Client: The site on this Rhodospirillales aldolase is a helical surface where aromatic and aliphatic side chains lie among acids and arginines. How does a nanobody cover the greasy parts while satisfying the charges?

The target is: MSDLLHTVEAKGATSQMNFIAGQEAAFWVRARRNRLLADWFSDLTDENVQSYLRLLLDADFAKVESREAEQWILTKIRNDLMGFGIFLTPEQMRDQLRRCETQALLERAG

The starting nanobody is: QVQLQESGGGLVQAGGSLRLSCAASGSSISDDVVGWYRQAPGKQREFVAISPGGSAYFAGSVKGRFTISRDNAKNTVYLQMNSLEPEDTAVYYCNVWGDRRDYWGQGTQVTVSA

Consultant: The structures and outcomes I describe are all computed, and none is measured. Numbering runs sequentially along each chain, without an antibody scheme. Substituted residues are always the binder's, and the partners they touch are the target's. Each design is compared with the working design, the best so far.

Client: Val33 in CDR1 packs on Leu53 and Leu57. In CDR2, Ser55 hydrogen-bonds to Asp58 and Ala59 rests on Glu24. Does Val33Thr + Ser55Arg + Ala59Lys make a weaker binder?

Consultant: Yes, a weaker one is predicted. Lys59 gains a salt bridge to Glu24, but Thr33 and Arg55 only graze the target, and binder Asp32 loses its hydrogen bond to Gln50. The losses may outweigh the new charge pair.

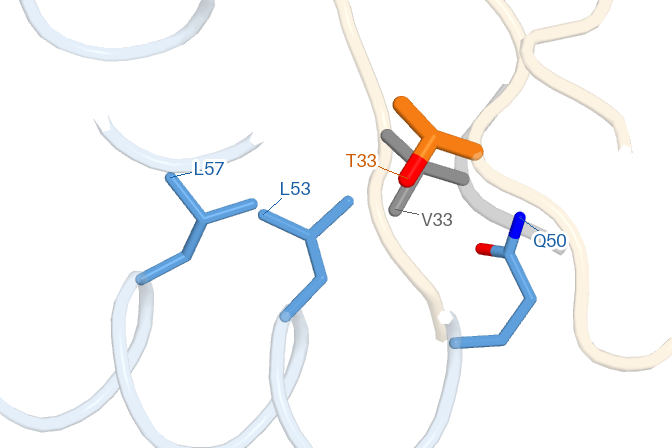
Val33Thr near target Gln50, Leu53 and Leu57, with the old side chain gray, the new one orange and target residues blue. Dashes in these pictures mark polar contacts in a single prediction; only those that persist from model to model count as bonds in the text.

Client: Asp102 in CDR3 forms a salt bridge with Arg32. With Ser55Lys + Asp102Tyr, which also replaces the serine bonded to Asp58, is the complex more or less stable?

Consultant: Far less stable in the prediction, with no reliable placement of the binder. Tyrosine cannot supply the charge that pairs with Arg32, though either substitution could be responsible.

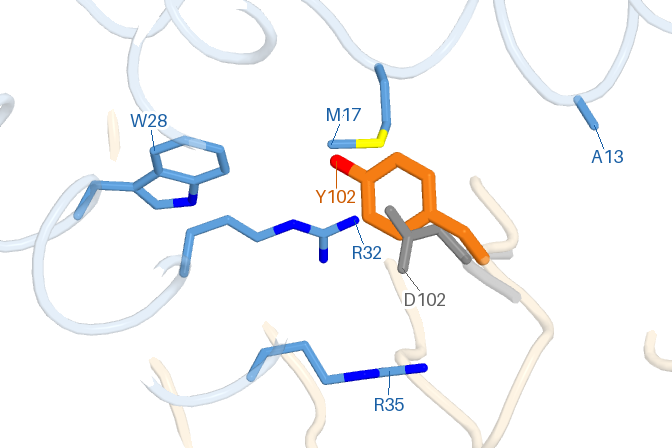
Asp102Tyr overlaid on the earlier pose, near target Trp28, Arg32 and Arg35.

Client: Ala59 touches Glu24. In CDR3, Arg100 contacts Asp39, Ser42 and Asp43, while Arg101 brushes Arg35. Does Ala59Pro + Arg100Lys + Arg101Lys strengthen binding?

Consultant: Yes, predicted binding strengthens, and this becomes the working design. Pro59 still touches Glu24, Lys100 keeps the Asp43 salt bridge, and Lys101 remains peripheral. Proline may stiffen the backbone, but the contacts don't explain the gain.

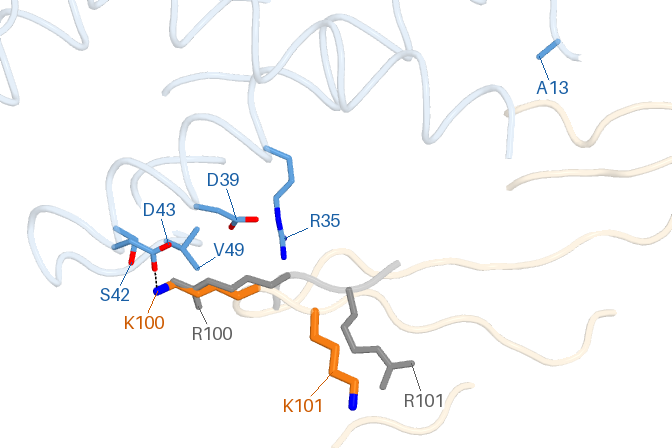
Arg100Lys and Arg101Lys near target Arg35, Asp39, Ser42 and Asp43.

Client: In CDR2, Ile50 now packs on Trp28, and Tyr57 on Phe27 and Phe61. Asp102 pairs with Arg32. What does Ile50Val + Tyr57Gln + Asp102Gln do to the complex?

Consultant: It weakens it greatly in the model, leaving no trustworthy pose. Hydrophobic surface, an aromatic ring and a charge all go together, and any of those losses could matter.

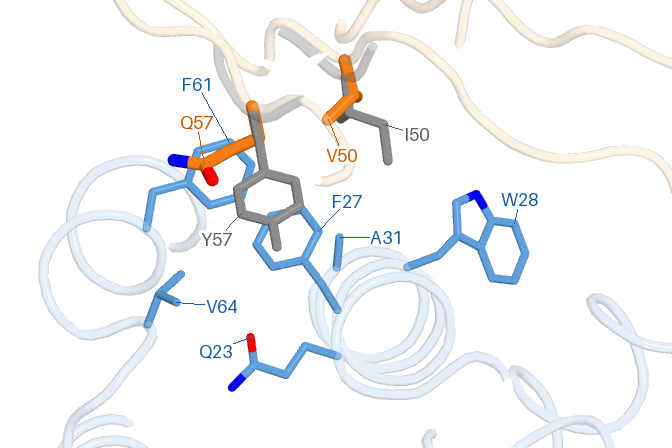
Tyr57Gln and Ile50Val overlaid on the earlier pose, near target Phe27, Trp28 and Phe61.

Client: Val33 sits against Leu53 and Leu57, while Phe58 in CDR2 has no steady contact. My budget covers only improvements. Does Val33Thr + Phe58Tyr qualify?

Consultant: It qualifies: predicted binding rises, and both are carried forward. Thr33 makes a backbone hydrogen bond to Gln50, and Tyr58 grazes Phe27. The binder's framework residues Gln44 and Arg45 reach Arg108 and Trp28, respectively, while its Asp31 loses a salt bridge to Arg54 and its Tyr37 a hydrogen bond to Trp28. The gain may reflect this wider resettling. Thr33 also appeared in a weaker design, so its context seems to matter.

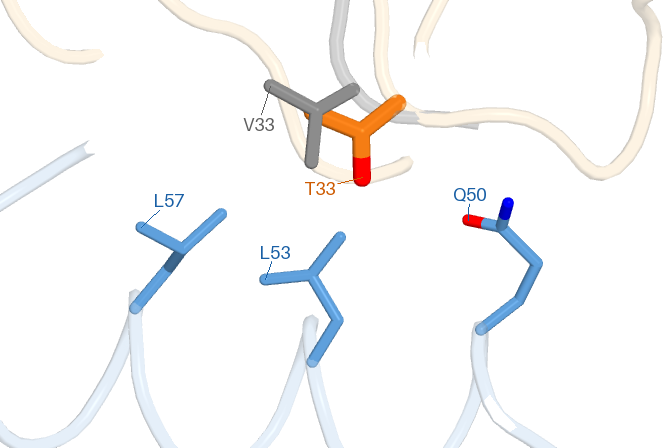
Val33Thr beside target Gln50, Leu53 and Leu57.

Client: Ile50 packs on Phe27, and Gly53 in CDR2 just reaches Arg54. Might Ile50Asn + Gly53Pro make a weaker binder?

Consultant: Yes, much weaker by prediction, with no dependable pose. A polar amide probably suits the hydrophobic patch poorly, although this pair alone cannot separate the two effects.

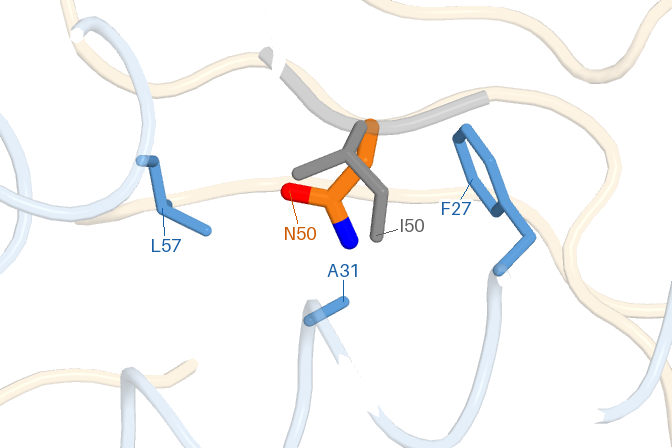
Ile50Asn overlaid on the earlier pose, near target Phe27, Ala31 and Leu57.

Client: Asp32 in CDR1 hydrogen-bonds to Gln50, and Lys100 engages Asp39, Ser42 and Asp43. Would Asp32Ala + Lys100Arg leave the complex more or less stable?

Consultant: About equally stable, as computed, so the working design stays. Hydrogen bonds to Gln50 and Ser42 disappear, but Arg100 keeps the Asp43 salt bridge. Those bonds look dispensable, and either basic residue seems acceptable.

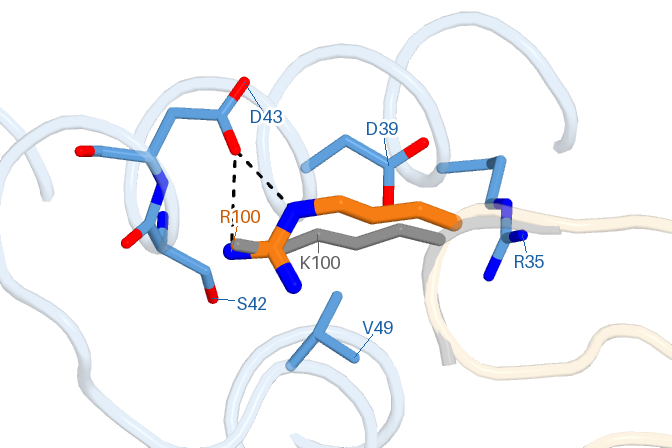
Lys100Arg near target Asp39, Ser42 and Asp43.

Client: Asp99 in CDR3 rests on Val49. Does Asp99Thr strengthen binding?

Consultant: No, predicted binding gets much weaker. Thr99 keeps the Val49 contact and adds a backbone hydrogen bond to Arg35, but binder Lys100 loses its packing on Asp39, and framework contacts with Trp28 and Ala31 go. Aspartate may shape the loop or offset nearby positive charge; its direct contact doesn't explain so large a drop.

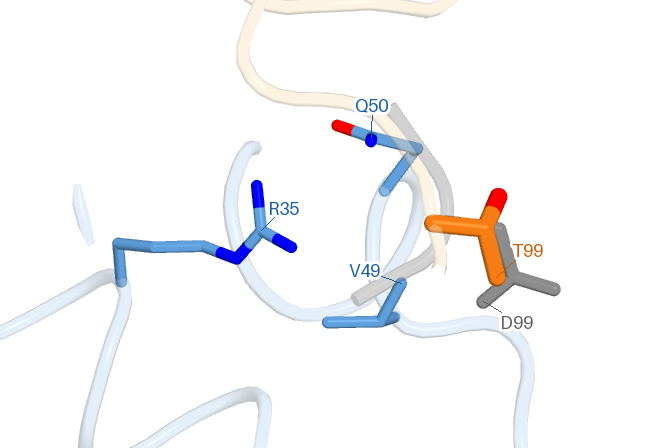
Asp99Thr near target Arg35, Val49 and Gln50.

Client: Thr33 and Lys101 make backbone hydrogen bonds to Gln50 and Arg35, respectively, and Tyr58 skims Phe27. What does Thr33Asn + Tyr58Pro + Lys101Thr do?

Consultant: It sharply weakens the modelled complex, and no convincing pose emerges. Proline could distort the strand carrying binder Tyr57, but the other substitutions may contribute.

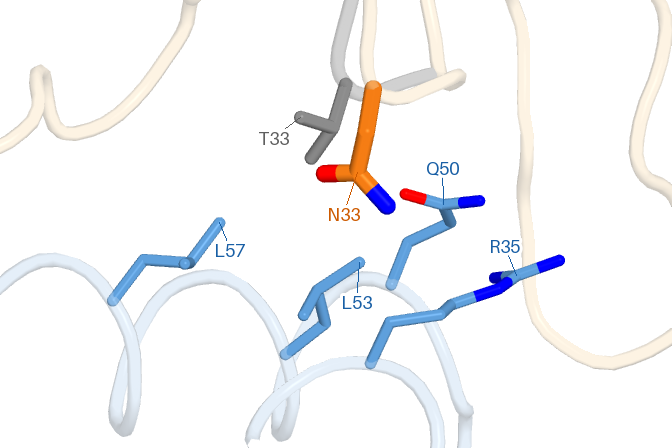
Thr33Asn overlaid on the earlier pose, near target Gln50, Leu53 and Leu57.

Client: Tyr57 hydrogen-bonds to Asp58 and packs on Phe61, Tyr58 is marginal, and Asp102 bridges Arg32 and Arg35. Does Tyr57Val + Tyr58Trp + Asp102Ser earn a place in my budget?

Consultant: It doesn't; predicted binding falls steeply, and the binder's placement is uncertain. Valine lacks tyrosine's ring and hydroxyl, and serine lacks the charge to pair with two arginines. Both losses are plausible causes, though neither is isolated.

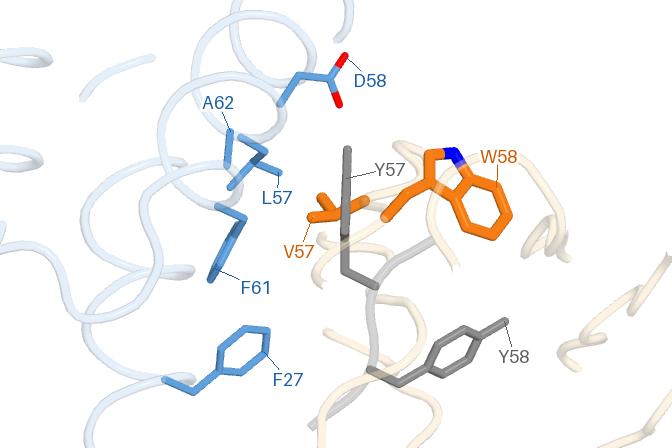
Tyr57Val and Tyr58Trp near target Phe27, Asp58 and Phe61.

Client: Lys100 pairs with Asp43, and the Lys101 backbone bonds to Arg35. I wonder whether Lys100Arg + Lys101Pro weakens the binder.

Consultant: Yes, greatly, according to the prediction. The pose shifts: Arg100 pairs with Asp39 instead, Pro101 has no steady contact, and binder Phe47 and Trp104 leave Arg32. Since arginine at 100 was tolerated earlier, proline is the likelier cause, perhaps by constraining the loop.

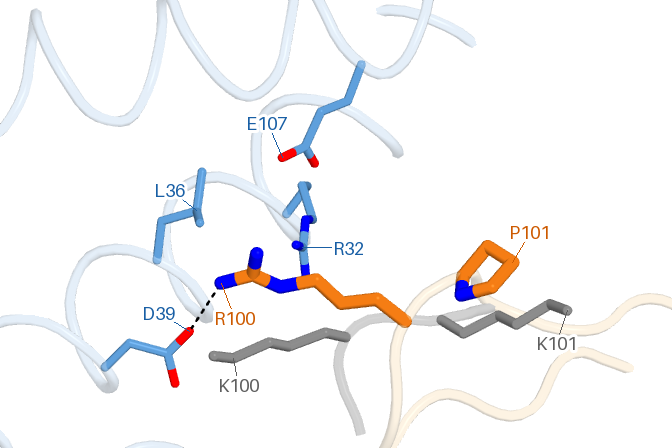
Lys100Arg and Lys101Pro, with the old binder overlaid on the new pose, near target Arg32, Leu36 and Asp39.

Client: Gly98 in CDR3 bonds through its backbone to Arg35 and Gln50. Is the complex more or less stable with Gly98Lys?

Consultant: Much less stable, the model suggests, with no credible pose. This close approach probably leaves little room for a side chain, and lysine also brings positive charge toward Arg35.

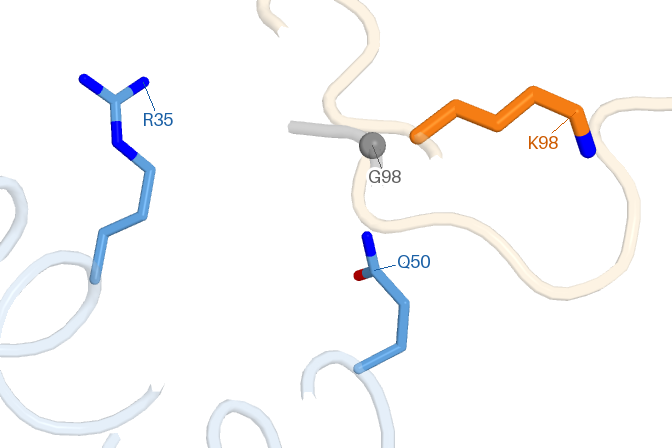
Gly98Lys beside target Arg35 and Gln50.

Client: Take that same glycine, with its neighbor Asp99 on Val49. Does Gly98Phe + Asp99Thr strengthen binding?

Consultant: No, it is predicted to be far weaker. Neither new residue holds a steady contact, binder Lys100 loses Ser42, and Lys101 loses its bond to Arg35. This fits crowding at 98, but Asp99Thr is damaging enough alone to leave phenylalanine's share unclear.

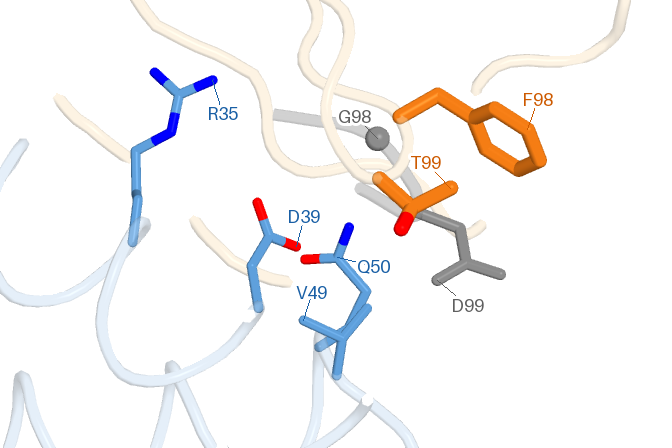
Asp99Thr and Gly98Phe near target Arg35, Val49 and Gln50.

Client: Ser55 now only brushes Asp58. What does Ser55Thr do to the strength of the complex?

Consultant: Nothing notable is predicted, so serine stays. Thr55 hydrogen-bonds to Asp58, and binder Thr33 gains contacts with Gln50 and Leu53. A hydrogen bond at this edge may merely replace one made with water.

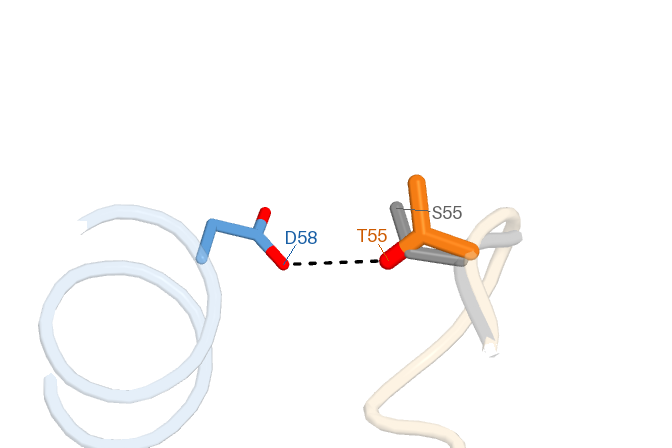
Ser55Thr beside target Asp58.

Client: Asp32 and the Thr33 backbone both bond to Gln50, and Pro59 packs on Phe27. Is Asp32Ala + Thr33Leu + Pro59Ala worth funding as an improvement?

Consultant: No; computed binding drops heavily, without a reliable pose. Alanine at 32 was tolerated before, which points toward leucine's bulk or the loss of proline's packing and rigidity.

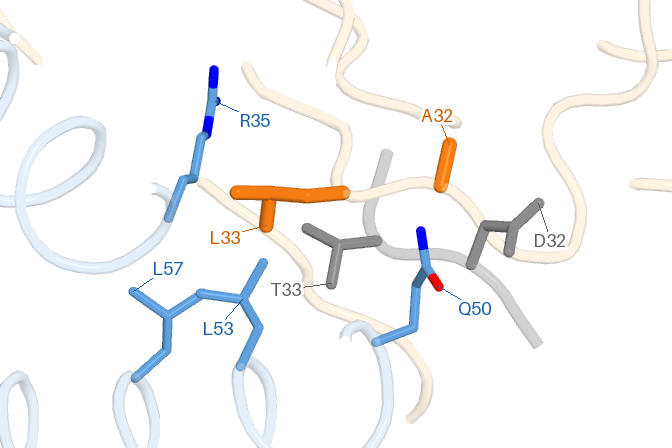
Thr33Leu and Asp32Ala near target Gln50, Leu53 and Leu57.

Client: With Thr33 at Gln50, Pro59 on Phe27 and Lys101 at Arg35, would Thr33Ile + Pro59Ala + Lys101Arg give a weaker binder?

Consultant: Yes, a far weaker one in the prediction, again with no settled placement. Ala59 and Arg101 both belonged to the starting design, which docks in the model, so crowding by isoleucine is plausible. The reversions may also give up an earlier gain.

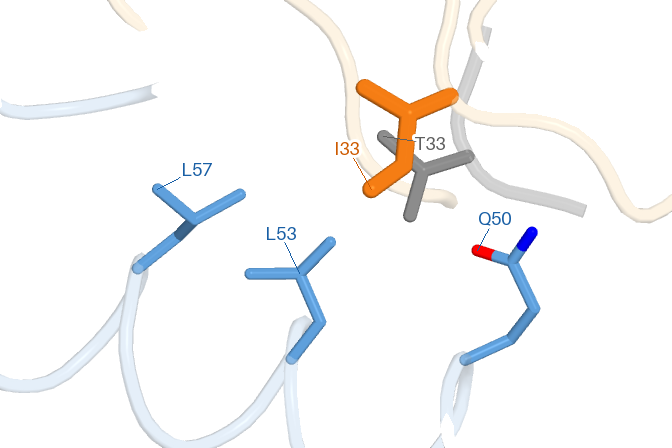
Thr33Ile near target Gln50, Leu53 and Leu57.

Client: Gly53 makes only glancing contact with Arg54. Does Gly53Pro alone leave the complex more or less stable?

Consultant: More stable, as predicted, and it joins the working design. Pro53 still only grazes Arg54, but binder Thr33 packs on Leu57, Ser55 bonds to Asp58, and Tyr57 meets Phe27, while several backbone bonds to Gln50 go. Proline may hold CDR2 in a favorable shape. This also implicates Ile50Asn in the earlier pairing.

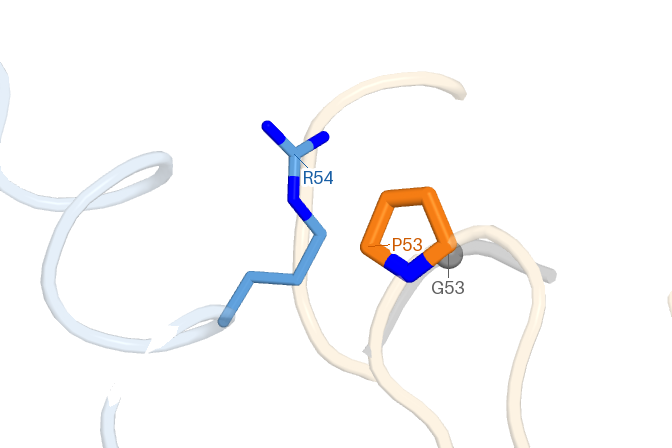
Gly53Pro beside target Arg54.

Client: Thr33 now packs on Leu57, and Tyr58 lightly touches Phe27. Does Thr33Asp + Tyr58His strengthen binding?

Consultant: No, predicted binding is much weaker, and no pose is convincing. Burying a carboxylate against leucine is probably costly, though histidine's effect cannot be separated.

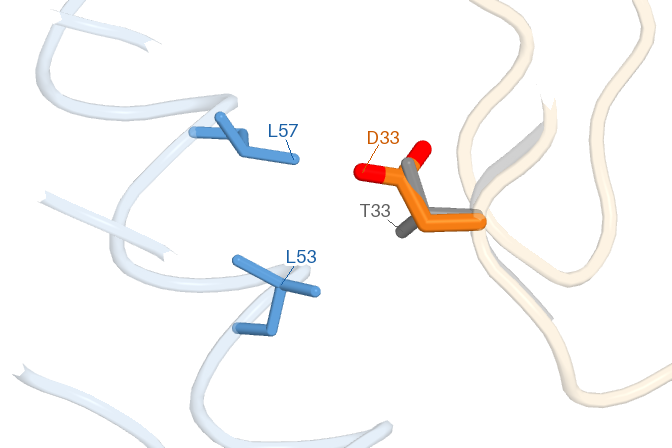
Thr33Asp overlaid on the earlier pose, near target Leu53 and Leu57.

Client: Which design is best overall?

Consultant: The one carrying Val33Thr + Gly53Pro + Phe58Tyr + Ala59Pro + Arg100Lys + Arg101Lys, predicted to bind far better than the start, with a confidently modelled interface.

Its sequence is: QVQLQESGGGLVQAGGSLRLSCAASGSSISDDTVGWYRQAPGKQREFVAISPPGSAYYPGSVKGRFTISRDNAKNTVYLQMNSLEPEDTAVYYCNVWGDKKDYWGQGTQVTVSA

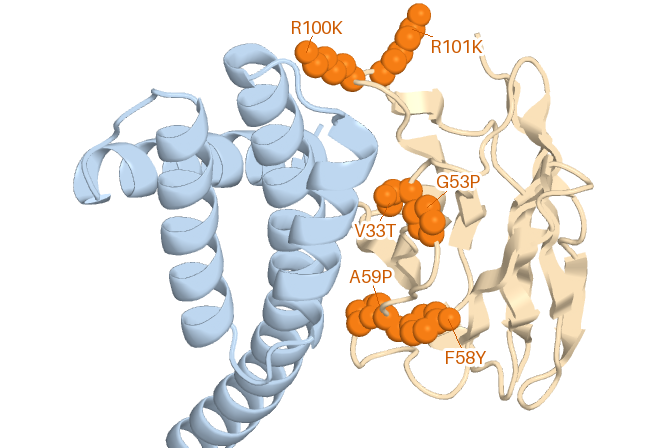
The final complex, with the target pale blue, the binder pale orange and side chains that differ from the start as orange spheres.

Client: What does this target want from a binder?

Consultant: The predictions favor hydrophobic and aromatic side chains at binder Phe47, Ile50, Pro52, Tyr57 and Trp97, covering the target surface around Phe27, Trp28, Ala31, Leu57 and Phe61. Around that core they favor matched charges: binder Asp102 against Arg32 and Arg35, and lysine or arginine at 100 against Asp43. The binder's framework adds Gln44 and Arg45 against Arg108.

Single substitutions give the clearest support to keeping the binder's Gly98 and Asp99 and placing proline at 53. Combined substitutions suggest, less firmly, a small uncharged residue at 33 and proline at 59. Avoid bulk at 98, bulk or charge at 33, a polar residue at 50, proline at 58 or 101, and removing Tyr57 or Asp102. An extra hydrogen bond or salt bridge is no guarantee of stronger predicted binding.